Q: What is the target, and where does the binder sit on it?

A: It is a YdhG-like domain-containing protein from Actinomycetota, possibly a single domain of a longer chain. The binder, a nanobody, sits on a patch of strands and neighboring loops. Every structure and every verdict on binding here comes from computation, with no experiment behind it.

Q: The target sequence is: MQAYIAAMPDWKSGVGRRLDALIERTVPGVRKAVKWNSPLYGGEGEGWFLGIHCFKRYVKLAFFRGTSLDPMPPGESRSNDTRYFHIHEGDDLDERQLADWVRQASQLPGERM

The starting nanobody is: QVQLQESGGGLVQAGGSLRLSCAASGNSFSTYIFGWYRQAPGKEREFVAGISNEGSTKYADSVKGRFTISRDNAKNTVYLQMNSLKPEDTAVYYCAVIRGPDPYDLGSVLYWGQGTQVTVSS

Predicted complex (target, then binder):
Amino acid sequence: MQAYIAAMPDWKSGVGRRLDALIERTVPGVRKAVKWNSPLYGGEGEGWFLGIHCFKRYVKLAFFRGTSLDPMPPGESRSNDTRYFHIHEGDDLDERQLADWVRQASQLPGERM
Amino acid sequence: QVQLQESGGGLVQAGGSLRLSCAASGNSFSTYIFGWYRQAPGKEREFVAGISNEGSTKYADSVKGRFTISRDNAKNTVYLQMNSLKPEDTAVYYCAVIRGPDPYDLGSVLYWGQGTQVTVSS
């Protein structure tokens, strides 16, 4: 996990560190793994509730049970319950909203990876 | 750059079997995540099966128990074994290299193959 975050290019490594710290504060004892070339976060149980992936212009958050979150993350998925949130360079991170999504997602049945 | 070449498509009777192959060029085959996708006429391209660099697999519900994805790192080849074929499996099948954690997200596909036609007659 930490080696992956440190290797994220440019501004994205800083976003990765902020997200990782926010997730740890929000879900004590959160499970972490790098699977499918992506950082994954899991609550209690065997499933995963959140994935992170770097794209050219943004960092994508994938909430695998995103259609069950309130408010629903804005990024639509084509074929499952997943919803996305995109973080661009220079965005002001709404850490209260992010922490609330993480808390809710951690309490839902996880995605098998 | 990676180039993907599918083979093994064709016409088959319902209930029959077919094996697709995907030959991948390049030096990093063992580190790639691969997927099979399909597109029926007038439909959007959809996820069929995926295999991680460590061998973990995922399947669309419509093919679970009938299709098996596998990889041979020594031959730089990915396979899709398709059993108990149905007319609704008729589509162009694409091999793909996937980058993201969600194979249902077509935006995380890095490279597409050219596709191979599978036609299942009733």

How do they meet?

A: Numbering runs sequentially along each chain, with no antibody scheme. The binder's Ile33 in CDR1 and Ser52 and Lys58 in CDR2 gather around the target's Trp36, and Lys58 also forms a salt bridge to the target's Glu111. The binder's CDR3 reaches the target's Ser38, His53, Lys60, Ser79 and Tyr84. Each round tries swaps in the binder on the best design so far.

Q: What does S52A+P101Q do to the starting design?

A: The calculation disfavors it. The binder's Ser52 lies against the target's Trp36, and Pro101 against the target's Ser38 and His53. Alanine drops a hydroxyl and glutamine replaces a rigid ring with a flexible polar chain, but the variant has no reliable placement to show which matters.

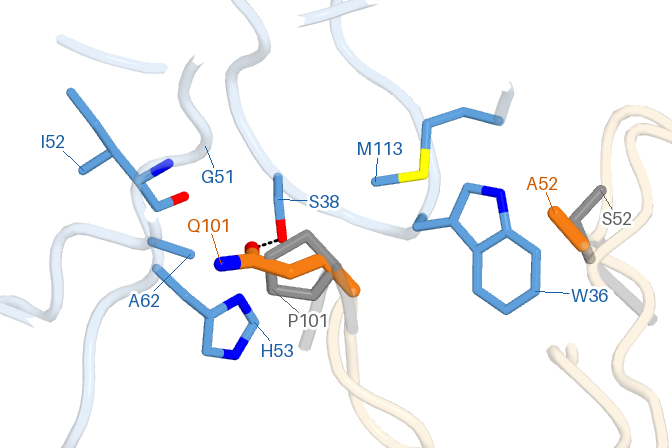
P101Q and S52A near the target's Trp36, Ser38 and His53, with old side chains gray, new ones orange and target residues blue. Only one of the repeated predictions is pictured each time, with dashes for its possible hydrogen bonds; the discussion ignores those that don't recur across predictions.

Q: And D102L+Y104R?

A: This pair is also disfavored, with no dependable model of the complex. In CDR3, Asp102 hydrogen-bonds to the target's Tyr84, and Tyr104 rests on the target's Ser79. Leucine's side chain cannot make that bond, which may contribute.

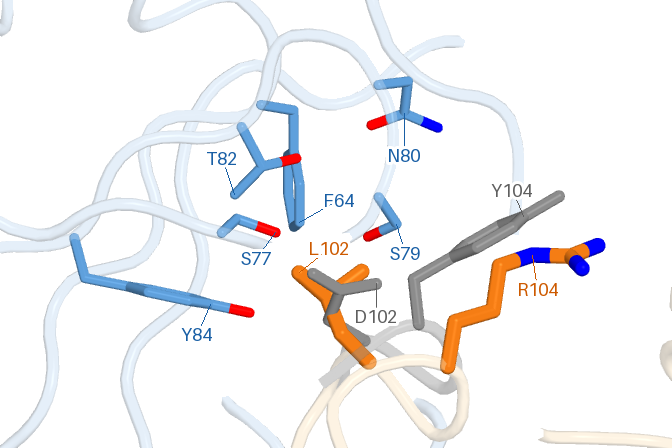
D102L and Y104R near the target's Ser79, Thr82 and Tyr84.

Q: How does R99Y+D105E fare?

A: It comes out disfavored. The binder's Arg99 touches the target's His53 and bonds to it through its own backbone, while Asp105 pairs with the target's Lys60 and leans on Tyr84. Glutamate keeps the charge but holds it farther out. The variant's position is too uncertain to blame either swap.

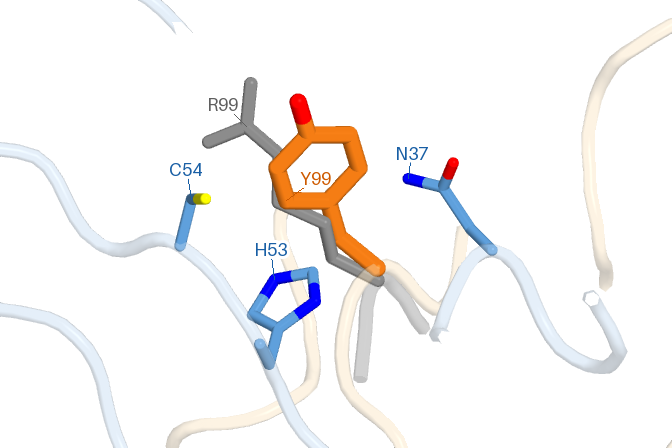
R99Y beside the target's Asn37, His53 and Cys54.

Q: What about G50I+K58F+D105Y?

A: The calculation disfavors these and settles on no clear pose. The binder's Gly50, which grazes the target's Trp36, gains a branched side chain. Aromatic rings replace Lys58 and Asp105, plausibly at the cost of their salt bridges to the target's Glu111 and Lys60.

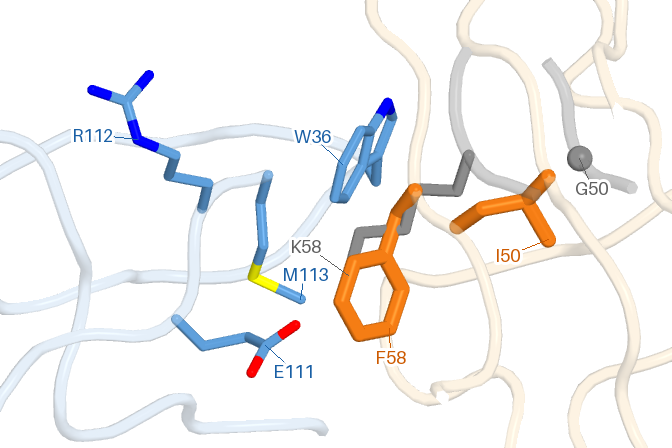
K58F and G50I near the target's Trp36, Glu111, Arg112 and Met113.

Q: Next, S56D+D105S?

A: Disfavored, and without a trustworthy pose. Ser56 in CDR2 only brushes the target's Trp36 and Met113, so its contacts explain little. Serine at binder position 105 lacks the charge that pairs with the target's Lys60, a possible cost.

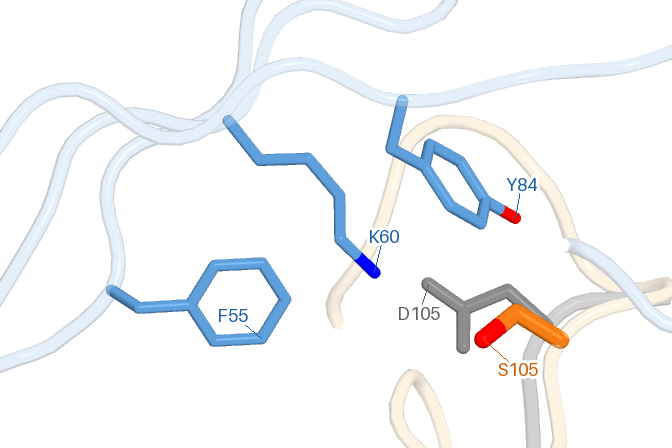
D105S near the target's Phe55, Lys60 and Tyr84.

Q: What happens with T31I+K58A+Y104G?

A: The set is disfavored, and its docking is uncertain. Thr31 in CDR1 hardly reaches the target's Asn37. The other swaps strip away the binder's Tyr104 ring, which rests on the target's Ser79, and the Lys58 chain, which reaches the target's Trp36, Glu111, Arg112 and Met113. Those losses could matter more.

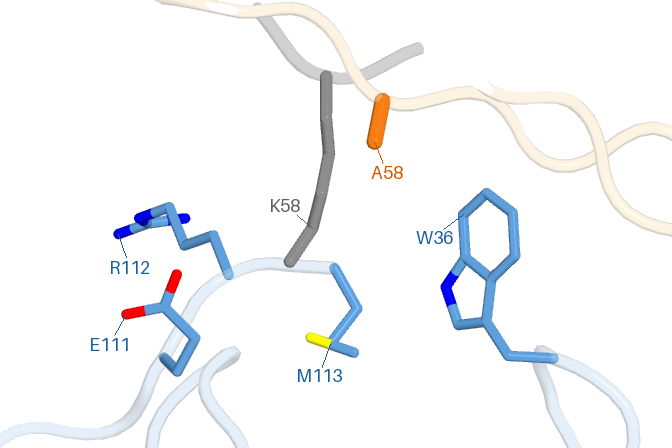
K58A near the target's Trp36, Glu111, Arg112 and Met113.

Q: And S56Y+K58V+G100H?

A: The calculation disfavors them, leaving the binder without a firm placement. Valine cannot supply Lys58's salt bridge. Rings also arrive at the binder's Ser56, near the target's Trp36, and Gly100, near the target's Trp36, Ser38 and His53, so crowding is another possibility.

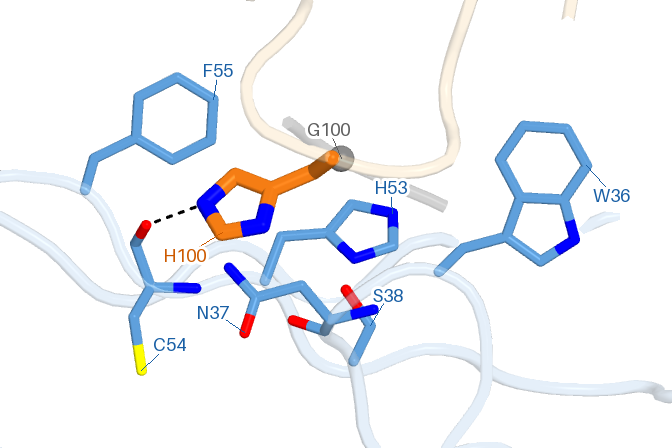
G100H near the target's Trp36, Ser38 and His53.

Q: Where does S56Q+R99G+L106S land?

A: It is about level in the calculation, so the starting design stays. Binder positions 56 and 106 remain on the fringe. Gly99 keeps the hydrogen bond to the target's His53, since a backbone bond needs no side chain. Elsewhere contacts are traded: the binder's Asp102 switches from the target's Tyr84 to Thr82, and Asp105 gives up the target's Lys60 while bonding to Tyr84. That salt bridge therefore seems dispensable here.

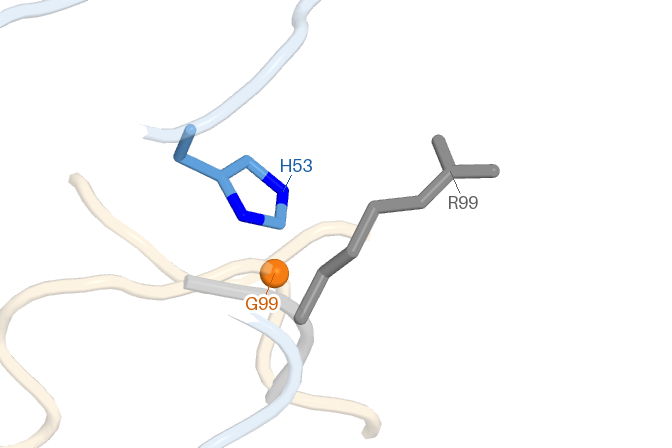
R99G beside the target's His53.

Q: How about I33L+S52D?

A: That pair is disfavored and yields no convincing pose. The binder's Ile33 and Ser52 both press on the target's Trp36, and Ile33 also meets Asn37. Leucine changes the branching, and aspartate puts a negative charge by an aromatic ring; either might spoil the fit.

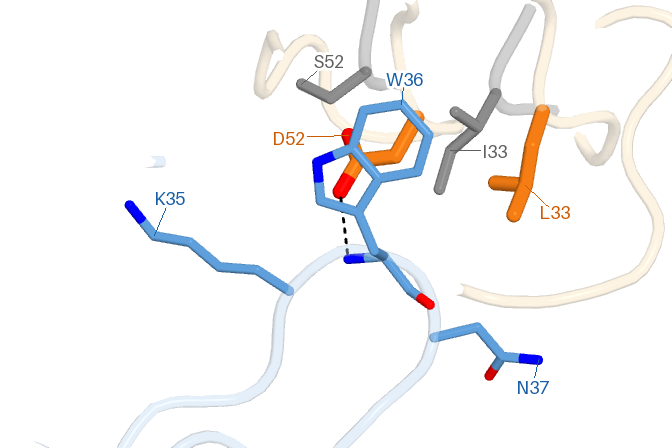
I33L and S52D near the target's Lys35, Trp36 and Asn37.

Q: What comes of I33H+I51V+Y104R?

A: The calculation favors it, making it the best design so far. The binder's His33 keeps isoleucine's contacts with the target's Trp36 and Asn37, and Val51 still just skims Trp36. Where tyrosine lay on the target's Ser79, Arg104 bonds to it through the backbone, touches Asn80, hydrogen-bonds to Thr82 and forms a salt bridge with Glu111, though it nears the like-charged Arg65. The binder's Asp102 and Pro103 gain contacts too, while Arg99 loses its bond to the target's His53.

Arginine's long, charged side chain plausibly suits this polar region. Still, it is not tested alone, and it is disfavored alongside D102L.

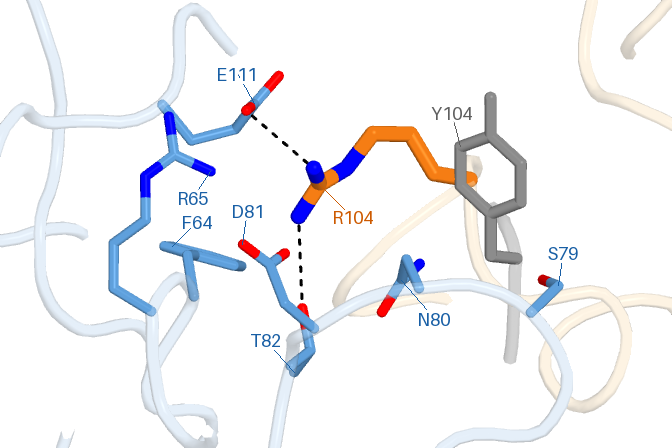
Y104R among the target's Arg65, Ser79, Asn80, Thr82 and Glu111.

Q: What does S52A+P101Q do on this background?

A: Now it is favored by the calculation, and both swaps carry forward. The binder's Ala52 lies on the target's Trp36 as serine does. Pro101 here touches the target's His53, Lys60, Ala62 and Tyr84, whereas Gln101 hydrogen-bonds to the backbone of the target's Gly51 and Lys60 and contacts Ala62 and Phe64. The same pair is disfavored on the starting design, so its value depends on context, perhaps because CDR3 now sits differently.

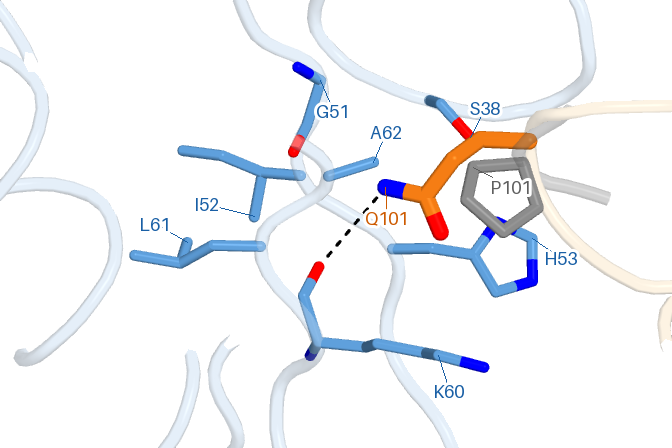
P101Q near the target's Gly51, His53, Lys60 and Ala62.

Q: And G50L+D102Y+P103I?

A: These are strongly disfavored, with no credible pose. The binder's Asp102 bonds to the target's Asn80 and Thr82 and touches Phe64, while Pro103 lies on the target's Trp36, with Gly50 close by. All the replacements are bulkier and losing proline frees the loop, so crowding or a change of shape may be responsible.

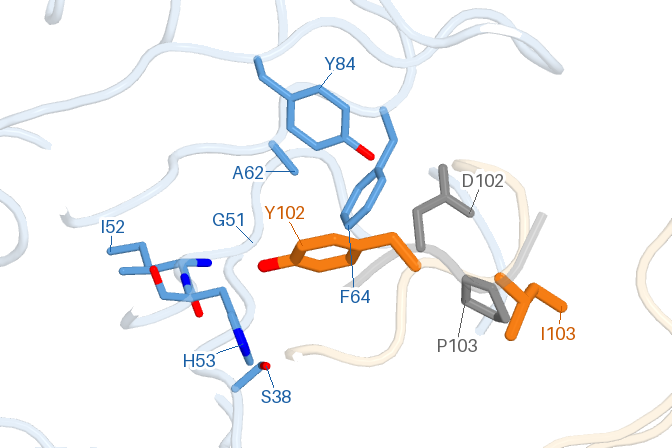
D102Y and P103I near the target's His53, Phe64 and Tyr84.

Q: What is the verdict on S56N+D105Y?

A: The calculation disfavors it by a wide margin and cannot place it reliably. The binder's Ser56 is peripheral, but Asp105 now hydrogen-bonds to the target's Ser77, Tyr84 and the backbone of Arg78. A tyrosine ring would probably struggle to reproduce that compact arrangement.

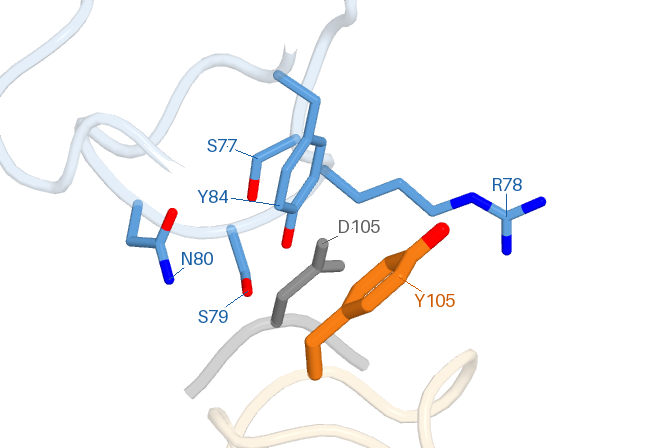
D105Y near the target's Ser77, Arg78 and Tyr84.

Q: How does G50L+G100N+D105F turn out?

A: Heavily disfavored, again with an uncertain pose. Phenylalanine's side chain can make none of Asp105's hydrogen bonds. The binder also loses Gly50 and Gly100, both close to the target's Trp36, where added side chains may lack room.

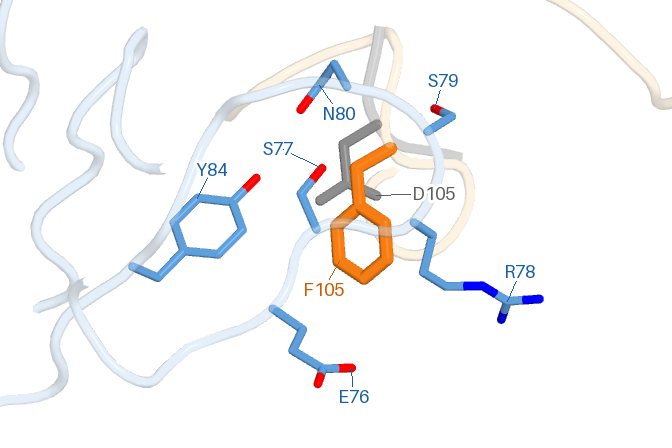
D105F, laid onto the earlier design's pose, near the target's Ser77, Arg78 and Tyr84.

Q: What about Q101L+D102N?

A: This pair is favored and becomes the best design so far. The binder's Leu101 gives up glutamine's hydrogen bonds but nestles against the target's Ser38, Gly51, Ile52, His53, Ala62 and Phe64, a largely nonpolar strand surface that plausibly suits it. Asn102 keeps aspartate's size without the charge, bonding to the target's Ser79 and Tyr84 in place of Asn80 and Thr82. The binder's Leu106 gains contact with the target's Arg78, while Lys58 and Arg104 shed some contacts. Neither swap can take sole credit.

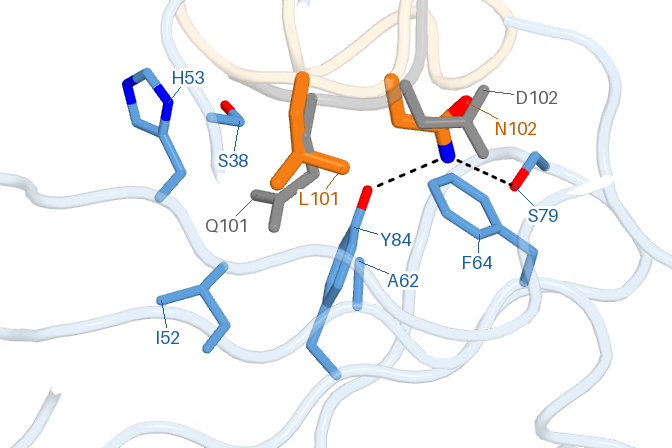
Q101L and D102N near the target's Ile52, His53, Phe64, Ser79 and Tyr84.

Q: And H33F+R99I+G107D?

A: The calculation strongly disfavors them and finds no secure pose. The binder's His33 now touches the target's Trp36 and bonds to its backbone, and phenylalanine offers a ring without polar atoms. Isoleucine shortens Arg99, which rests on the target's Phe55, and aspartate replaces Gly107 near the target's Arg78. Any of these could contribute.

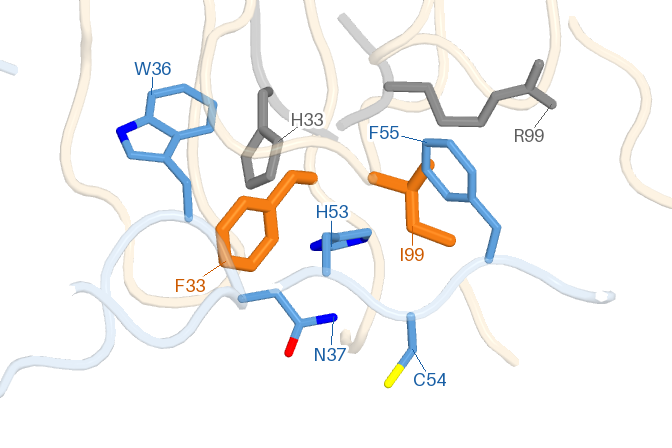
H33F and R99I near the target's Trp36, Asn37 and Phe55.

Q: What does N53Q+K58G do?

A: It is disfavored, though a pose remains. Binder position 53 only grazes the target's Asn37 either way. Gly58 merely brushes the target's Met113, losing lysine's salt bridge to Glu111 and its bond to the backbone of Arg112. That is the likeliest cost, although the binder's Asn102 and Arg104 also rearrange their bonds.

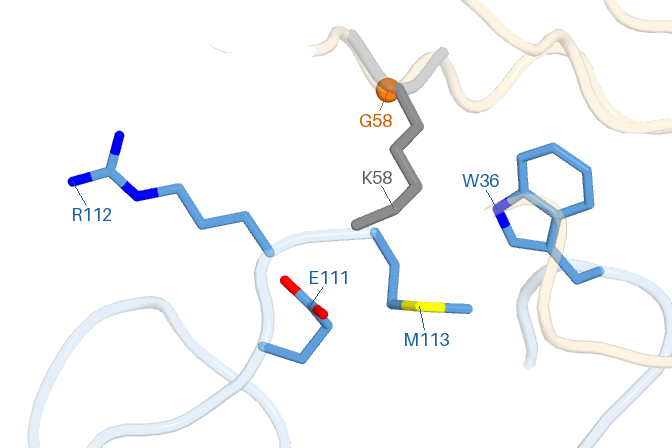
K58G near the target's Trp36, Glu111, Arg112 and Met113.

Q: Which design is best overall?

A: The one carrying I33H+I51V+S52A+P101L+D102N+Y104R. The calculation favors it far above the start, and its predicted interface is confident.

Its sequence is: QVQLQESGGGLVQAGGSLRLSCAASGNSFSTYHFGWYRQAPGKEREFVAGVANEGSTKYADSVKGRFTISRDNAKNTVYLQMNSLKPEDTAVYYCAVIRGLNPRDLGSVLYWGQGTQVTVSS

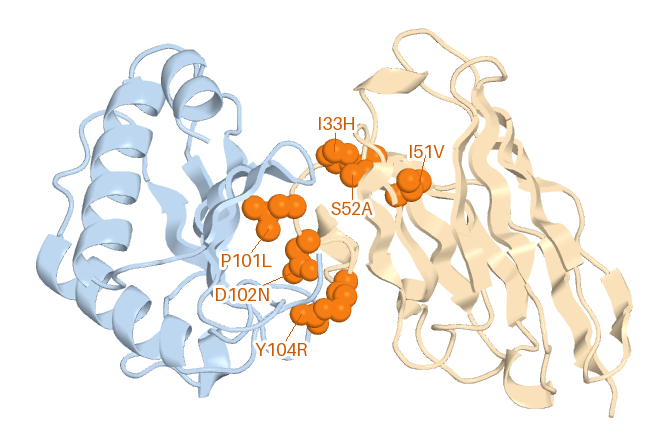
The final complex, with the target pale blue, the binder pale orange and side chains that differ from the start as orange spheres.

Q: So what does this target want from a binder?

A: The predictions favor enclosing the target's Trp36 with the binder's His33, a small Ala52 and Pro103, with His33 and Glu54 bonding to its backbone. They favor leucine at binder position 101 on the strand surface, and short polar side chains at 102 and 105 for the target's Tyr84 and the loop from Ser77 to Ser79. Long positive side chains suit the acidic residues: the binder's Lys58 pairs with the target's Glu111, and Arg104 with Asp81 and Glu111. Like charges remain close, with the binder's Arg104 near the target's Arg65 and its framework Lys64 near the target's Arg112.

The predictions lean against removing Lys58, putting bulky side chains at binder positions 102 or 105, and enlarging Gly50 or Gly100. Since swaps always come in groups, these preferences are inferences, and a swap disfavored on one background can be favored on another.